# Nanobody design against a Theileria prefoldin subunit

The target is a prefoldin subunit from Theileria: MTSVDAMKATMKRLEKERVTLLGQMEDVSQDSSEHRLVLKNLSKLPSDRKCYRIIGGVAVERTVEEVMPSLASHADMLDQLREKLKGHLDTLNTEINKLGESLQNTIKQQQSSN

Starting nanobody, numbered sequentially like the target: QVQLQESGGGLVQAGGSLRLSCAASGSSVNSGMLTWYRQAPGKQREWVATMYRGIWLFYASSVEGRFTLSRDNAKNTVYLQMNSLKPEDTAVYYCNLYRGFDDYWGQGTQVTVSS

Structure prediction before any mutation:
């Protein structure tokens, strides 16, 4: 296996990881947006308005004031996760760019030593 | 592509019952906010009930205790069981799924409650 072949194999792996990571970030963003929309709509209701949670196939009665803190905490955790994934993506993009430069330079060196 | 199809509407006498269905394709009914709205002639669209992520159930005060959400995951379908129907429940009922920053709407199903 040449160094060019090894770098190409590594690049292919990193690109697949980037695609996976971007998909995870999109999913987390959608989840966070949906939680925040639910919270916005609940904030318009009386705090004692009945709502229900399905637990083990059974609808369990709750109130708006009981459910809002749980949903808000979950939305905050999703936003924190998104920030962590963004940091990972930034690191991965840097690795991909550096490897791309090294690959290009190695190819050019091989071509000019001909 | 996400598609929603309502069914189960019809004519019923006051005090009667109907069950509406919202069948989805292209996305799970549990994947976001699945909401029933209704619109009577000459009135604004009114929120009726929401199932969020297949777990959380919310109802408008006008229907609480009379209407019940449920689901059948195998059929990818959410149901609205409407009991103790009143003439003021007469409307076109719409199913909406909010998922992936998009709203998806069905065509609606007519419910008519005679006195």
């Amino acid at each position: 296996m040449t160094s060019v072949d090894a770098m190409k194999a590594t690049m292919k792996r990193l690109e697949k990881e980037r695609v996976t990571l971007l998909g995870q970030m999109e999913d987390v963003s959608q989840d966070s947006s949906e939680h925040r929309l639910v919270l916005k709509n609940l904030s318009k209701l009386p705090s004692d308005r009945k709502c229900y949670r399905i637990i083990g196939g059974v609808a369990v009665e709750r109130t708006v004031e009981e459910v809002m803190p749980s949903l808000a905490s979950h939305a905050d955790m999703l936003d924190q996760l998104r920030e962590k994934l963004k940091g990972h993506l930034d690191t991965l993009n840097t690795e991909i760019n550096k490897l791309g430069e090294s690959l290009q330079n190695t190819i050019k060196q091989q071509q000019s030593s001909n | 592509q996400v598609q929603l199809q309502e069914s189960g509407g019809g004519l019923v006498q006051a005090g009667g019952s109907l069950r509406l269905s919202c069948a989805a394709s292209g996305s799970s009914v549990n994947s976001g906010m699945l909401t029933w709205y209704r619109q009577a002639p000459g009135k604004q669209r009114e929120w009726v009930a929401t199932m969020y992520r297949g777990i959380w159930l919310f109802y408008a005060s006008s229907v609480e205790g009379r209407f019940t959400l449920s689901r059948d995951n195998a059929k990818n379908t959410v149901y609205l069981q409407m009991n103790s129907l009143k003439p003021e429940d007469t409307a076109v009922y719409y199913c909406n799924l909010y998922r992936g920053f998009d709203d998806y709407w069905g065509q609606g199903t007519q419910v008519t409650v005679s006195s």

All structures and binding effects described here are computed predictions, and none has been measured.

## 1. W56Y

W56Y in the binder's CDR2 is predicted to be harmless, and the starting sequence remains the working design. Tyrosine lies against target R53, V67 and L71 just as tryptophan does, so the smaller ring appears sufficient.

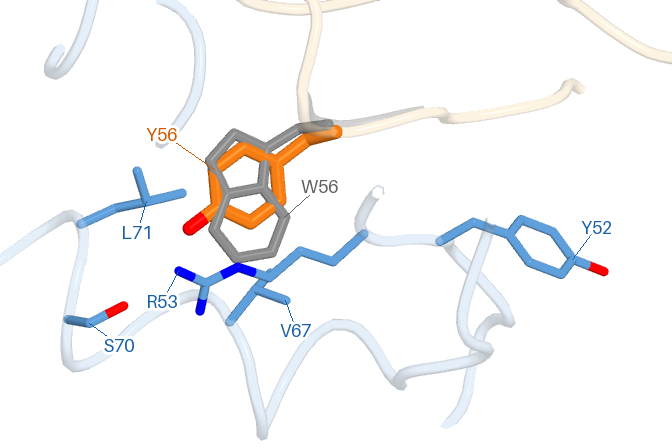
W56Y near target R53, V67 and L71, with the old side chain gray, the new one orange and target residues blue. These views use one predicted model apiece and draw its polar contacts as dashes; the discussion ignores those that don't recur across predictions.

## 2. F101G

F101G in CDR3 ranks far higher and enters the working design. Phenylalanine rests on target S29, Q30 and S33, whereas glycine only grazes Q30 and E34. Binder Y52 also gains contact with target L71. The bulky ring may suit this polar stretch poorly, and removing it may let the binder settle.

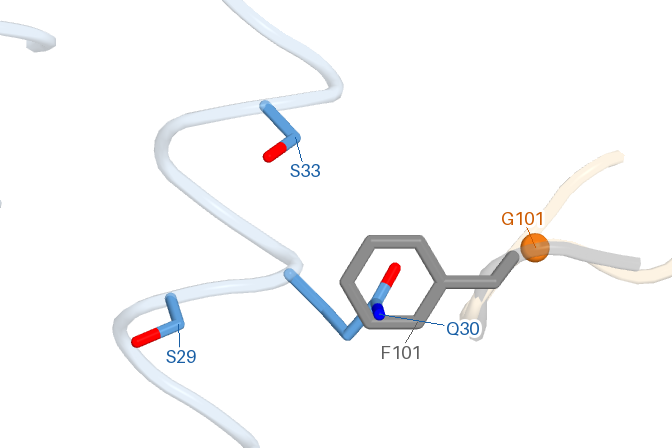
F101G with target S29, Q30 and S33.

## 3. R53G

R53G in CDR2 is predicted to be very damaging. The arginine forms salt bridges with target D31 and E34, and without it the binder has no reliable placement. This acidic patch on the helix probably needs a positive partner.

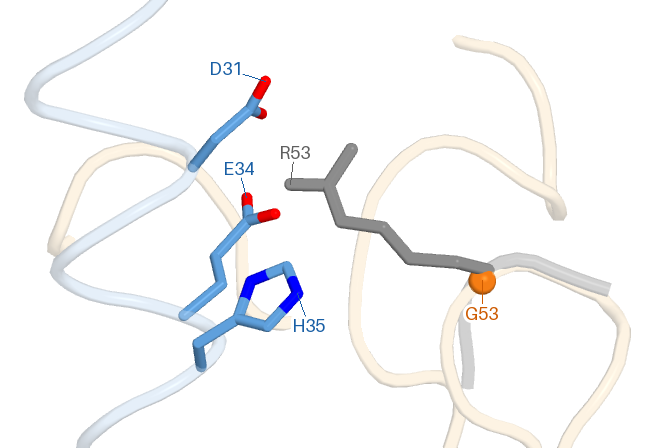
R53G with target D31, E34 and H35.

## 4. L57Q and Y98F

L57Q in CDR2 with Y98F in CDR3 comes out far behind in the prediction. In the working design, binder L57 pairs its backbone with target Y52 and touches Y52 and I54, while binder Y98 lies on target E34 and L37. The mutant's position is uncertain, and either a polar side chain at 57 or the lost hydroxyl at 98 could be responsible.

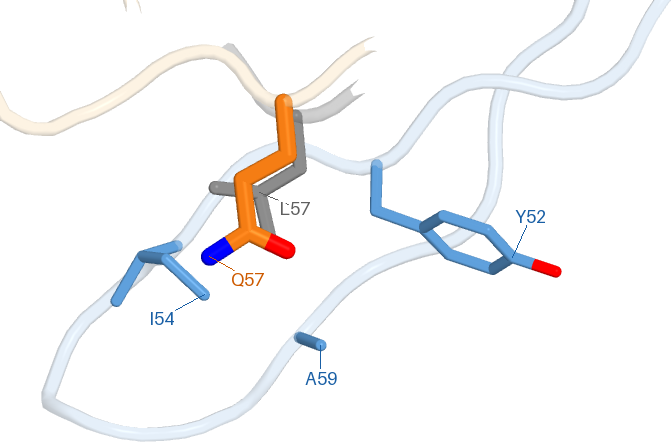
L57Q with target Y52, I54 and A59.

## 5. Y52R and R53D

Together, Y52R and R53D are computed to be strongly unfavorable. Binder Y52 sits against target E34, H35, V38 and L71 and hydrogen-bonds to H35. The mutant, which finds no dependable pose, loses that ring and puts an acid where target D31 and E34 would likely repel it. Moving the positive charge one position along does not appear to compensate.

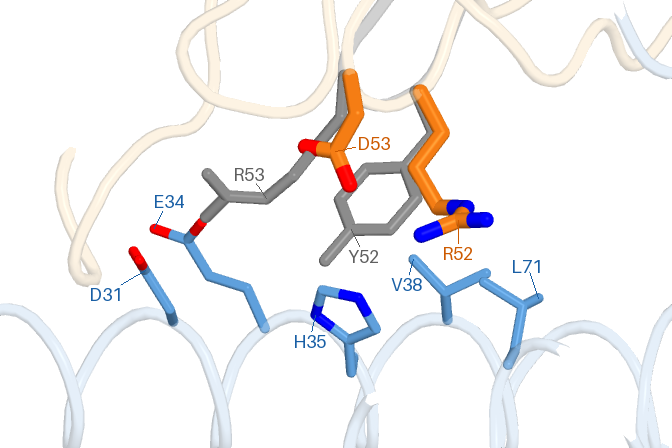
Y52R and R53D laid onto the earlier pose, with target D31, E34, H35, V38 and L71.

## 6. I55P

I55P in CDR2 ranks far lower. Binder I55 touches target R53 and shares a backbone hydrogen bond with target I54, on a strand. Proline lacks an amide hydrogen and constrains the backbone, so disrupted strand pairing may explain why no convincing complex emerges.

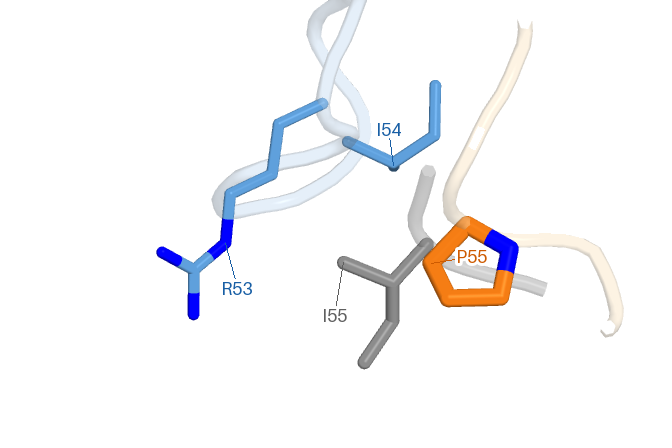
I55P with target R53 and I54.

## 7. Y52F and W56Y

Y52F with W56Y is predicted to be advantageous, and both join the working design. Binder F52 keeps the packing against target E34, H35, V38 and L71 but gives up the hydrogen bonds to H35, which seem dispensable. Binder Y56 touches target R53 and L71 and restores a V67 contact that tryptophan lacks in this background. The neutral result for W56Y alone hints that Y52F contributes, but that test predates F101G, so the credit stays with the pair.

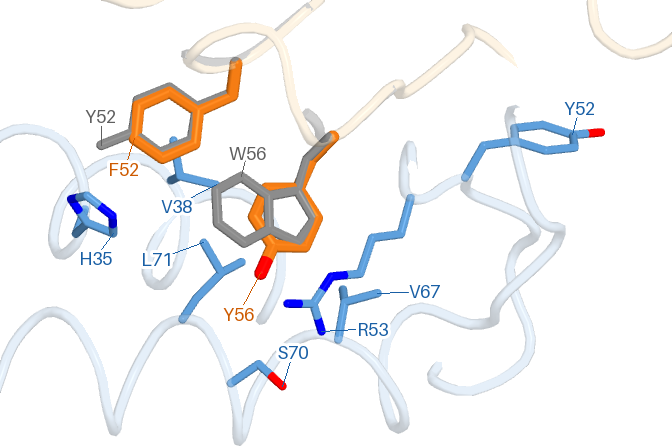
Y52F and W56Y with target H35, V38, R53, V67 and L71.

## 8. I55D and F58Y

The mutant carrying I55D and F58Y comes out far behind, with no well-defined predicted pose. Binder I55 pairs with the backbone of target I54, and binder F58 nestles against target V38, L42 and C51. Aspartate is a poor strand former, and a hydroxyl may be costly to bury among nonpolar residues; either could matter.

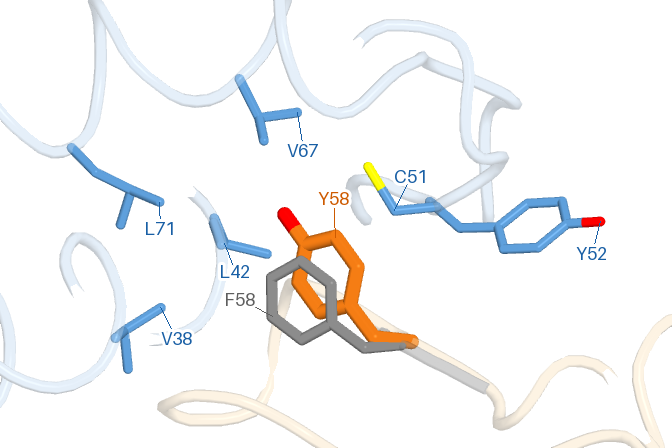
F58Y laid onto the earlier pose, with target V38, L42 and C51.

## 9. Y56F

Y56F is predicted to be harmful, so tyrosine stays. The ring still meets target R53, V67 and L71, and framework E64 of the binder adds packing against target Y52. These contacts do not explain the loss, though a ring with a polar group, as in tyrosine or tryptophan, may suit the site better.

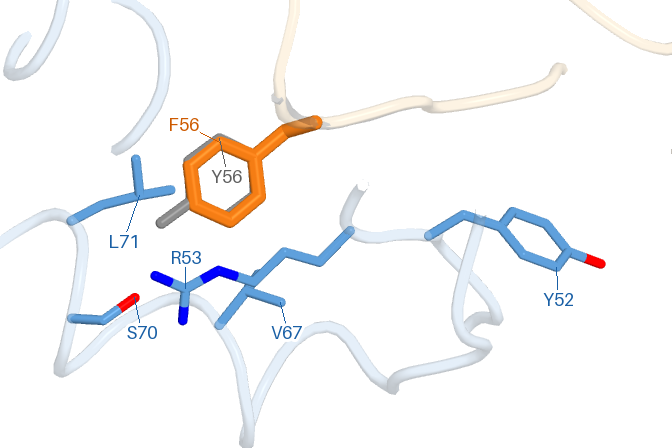
Y56F with target R53, V67, S70 and L71.

## 10. Y56P

Y56P is computed to be highly unfavorable, and the binder can no longer be placed with confidence. Proline removes the ring that covers target R53, V67 and L71. It may also distort the neighboring backbone at binder 55 and 57, which pairs with the target strand.

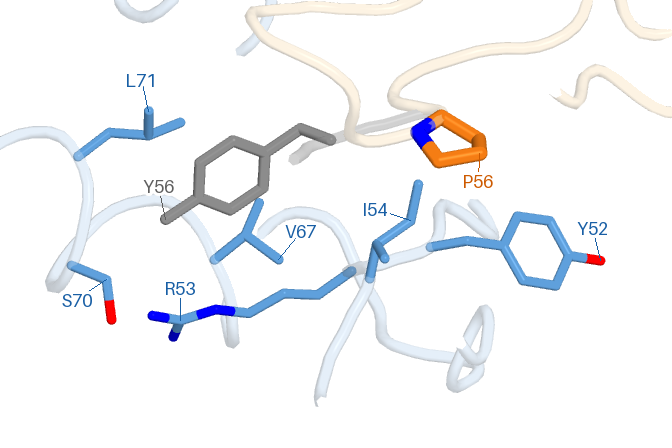
Y56P laid onto the earlier pose, with target R53, V67 and L71.

## 11. R53F

R53F ranks much lower and yields no trustworthy pose. Phenylalanine offers bulk but cannot replace the salt bridges to target D31 and E34. Taken with R53G, this suggests that filling the space is not enough without charge.

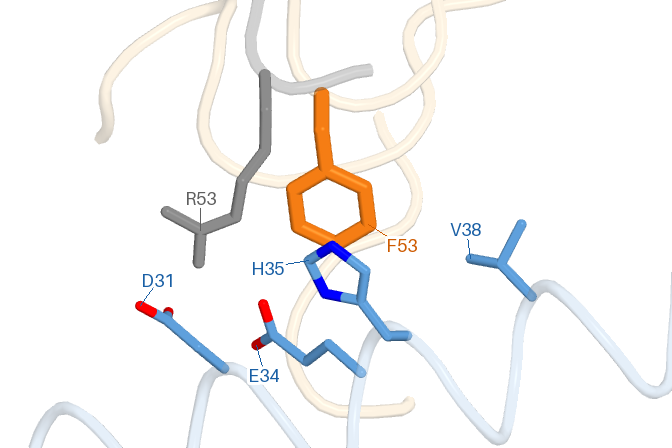
R53F with target D31, E34, H35 and V38.

## 12. M33F and Y56M

M33F in CDR1 with Y56M is predicted to be severely damaging, leaving the binding mode unresolved. Binder M33 starts out against target L37 and V38, where a rigid ring might crowd the helix. Methionine at 56 gives up the flat aromatic surface facing target R53, V67 and L71. The effects cannot be separated.

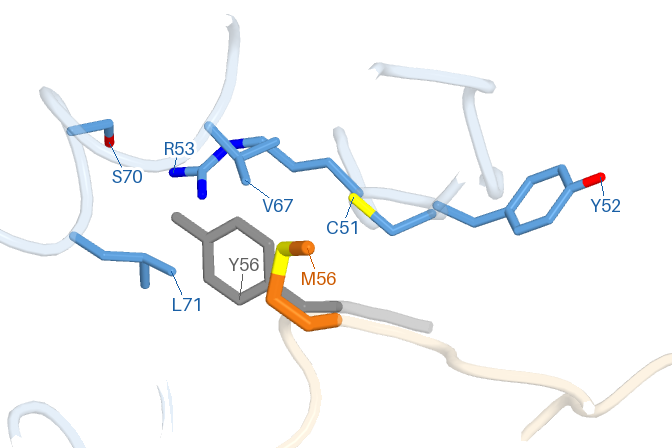
Y56M with target R53, V67, S70 and L71.

## 13. L57N and F58W

L57N with F58W falls far behind in the prediction, and the binder moves to a different pose. N57 leaves target Y52 and I54 and merely brushes K84. W58 leaves target V38, L42 and C51 to lie on Q80, L81 and K84, hydrogen-bonding to Q80. Tryptophan may be too large for the original site, or asparagine may weaken the strand pairing.

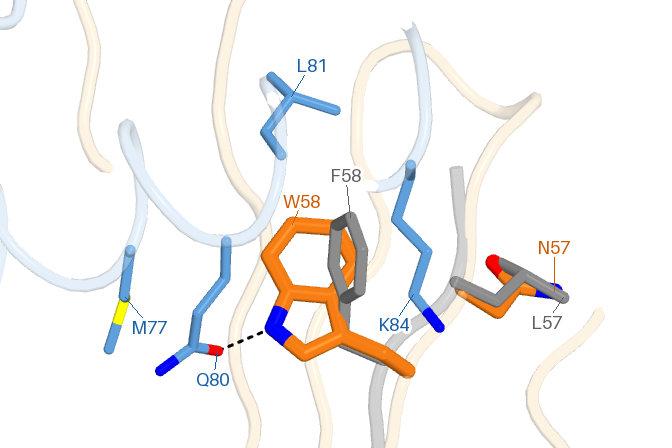
F58W and L57N with target M77, Q80, L81 and K84, the old binder laid onto the new pose.

## 14. G54N and Y59R

G54N and Y59R in CDR2 together rank far lower, without a credible pose. Binder G54 makes only glancing contact with target I54, and binder Y59 rests on target Y52. The turn may need glycine's flexibility, or arginine may be unwelcome near the basic target residues R49 and K50.

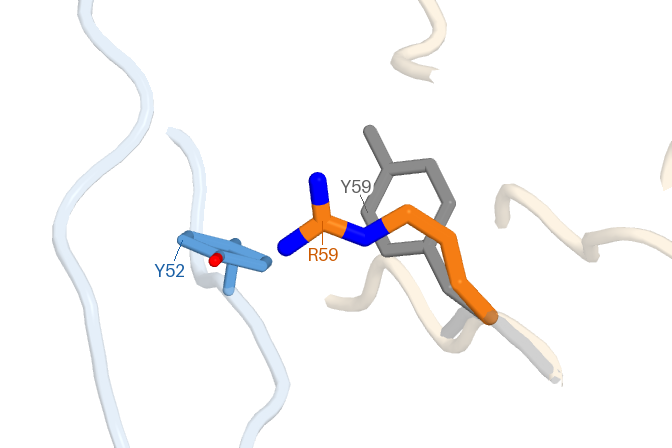
Y59R laid onto the earlier pose, with target Y52.

## 15. R53K

R53K is predicted to be helpful and is carried into the working design. Lysine keeps the salt bridges to target D31 and E34, and it packs against H35 where arginine packs against D31. Its slimmer tip may fit this part of the helix better while supplying the same charge.

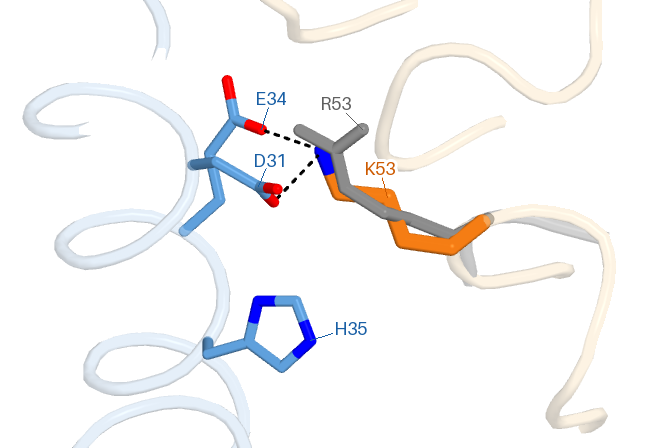
R53K with target D31, E34 and H35.

## 16. F52E and Y59L

F52E with Y59L is computed to be very unfavorable, and the binder's placement becomes uncertain. Glutamate replaces the ring on target H35, V38 and L71 and brings negative charge toward target E34. Leucine removes the aromatic contact with target Y52, at a position whose backbone also bonds to target R49. Charge repulsion is plausible, but neither mutation is isolated.

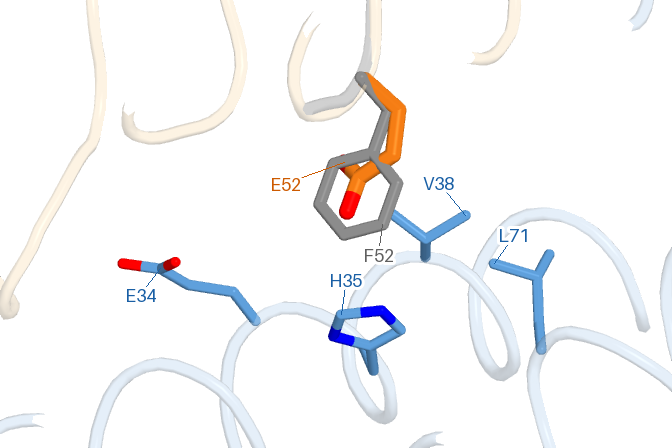
F52E laid onto the earlier pose, with target E34, H35, V38 and L71.

## 17. F52S and L57M

Combining F52S and L57M is predicted to be very harmful, with no settled pose. Serine is probably too small to cover target E34, H35, V38 and L71 as phenylalanine does. Methionine is a milder change against target Y52 and I54, but its own effect is unknown.

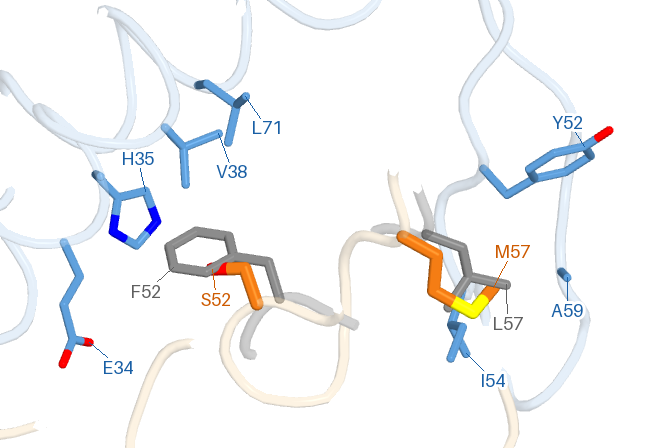
L57M and F52S with target H35, V38, Y52, I54 and L71.

## 18. F52L and K53A

The F52L and K53A mutant ranks far lower and cannot be reliably positioned. Alanine cannot form salt bridges with target D31 and E34, which may suffice to explain the result. Whether leucine could replace the ring against target V38 and L71 remains open.

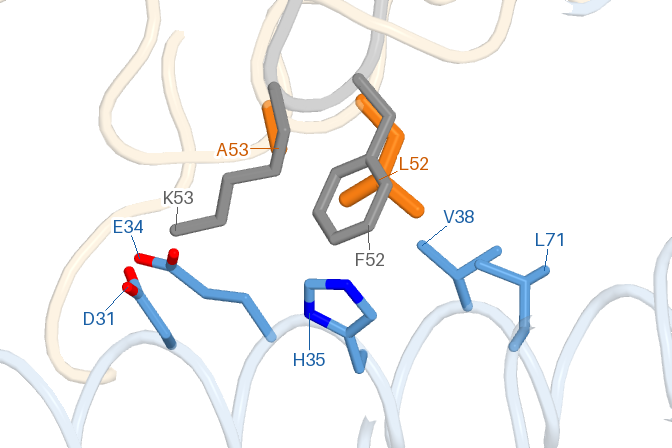
F52L and K53A with target D31, E34, H35, V38 and L71.

## 19. K53T

K53T comes out well behind in the prediction, a large loss. Threonine only skims target H35, and the salt bridges to D31 and E34 disappear. A short, neutral polar side chain seems no substitute for a long, charged one.

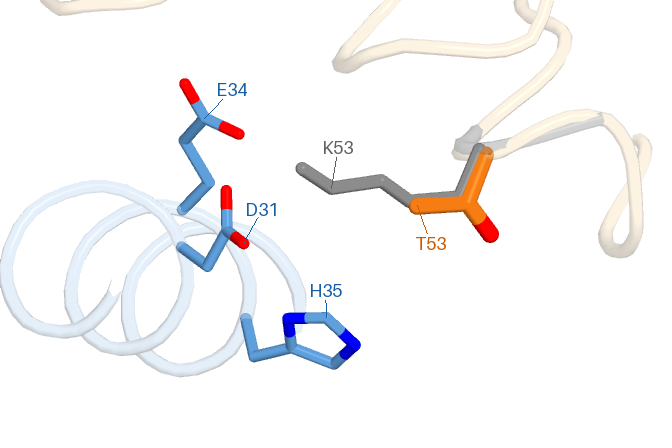
K53T with target D31, E34 and H35.

## What the target wants

The best design carries Y52F, R53K, W56Y and F101G, ranks far higher than the start and has a confidently predicted interface: QVQLQESGGGLVQAGGSLRLSCAASGSSVNSGMLTWYRQAPGKQREWVATMFKGIYLFYASSVEGRFTLSRDNAKNTVYLQMNSLKPEDTAVYYCNLYRGGDDYWGQGTQVTVSS

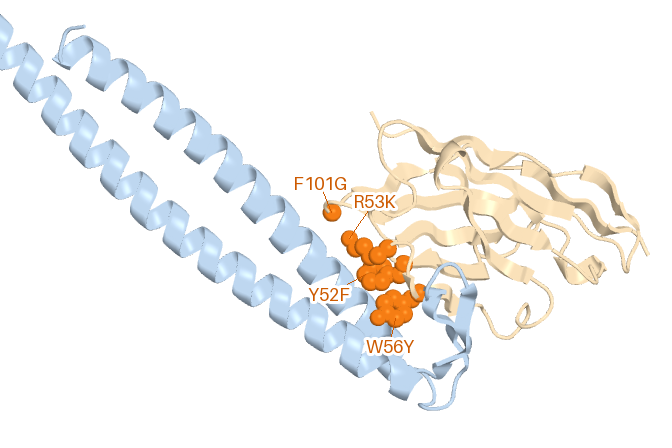
The final complex, with the target pale blue, the binder pale orange and side chains that differ from the start as orange spheres.

The predictions favor an interface carried mainly by CDR2. Binder position 53 needs a positive charge facing target D31 and E34, with lysine ahead of arginine; glycine, phenylalanine and threonine all rank far lower. Position 56 favors tyrosine over phenylalanine against target R53, V67 and L71, and tryptophan is comparable in the starting background. Binder 55 and 57 pair their backbones with target I54 and Y52, so proline is best avoided along this stretch.

The best models also keep binder F52 against target H35, V38 and L71, F58 against V38, L42 and C51, and L57 and Y59 on target Y52. These preferences are less certain, because every substitution there comes with a second mutation. Binder M33, E64 and Y98 supply supporting contacts.

In CDR3, the predictions favor glycine over phenylalanine at 101, and in the final model the backbones of binder G100 and G101 hydrogen-bond to target E34 and Q30. Overall, they argue against bulk at 101, acids facing the target's acidic helix, and loss of the aromatic rings along CDR2.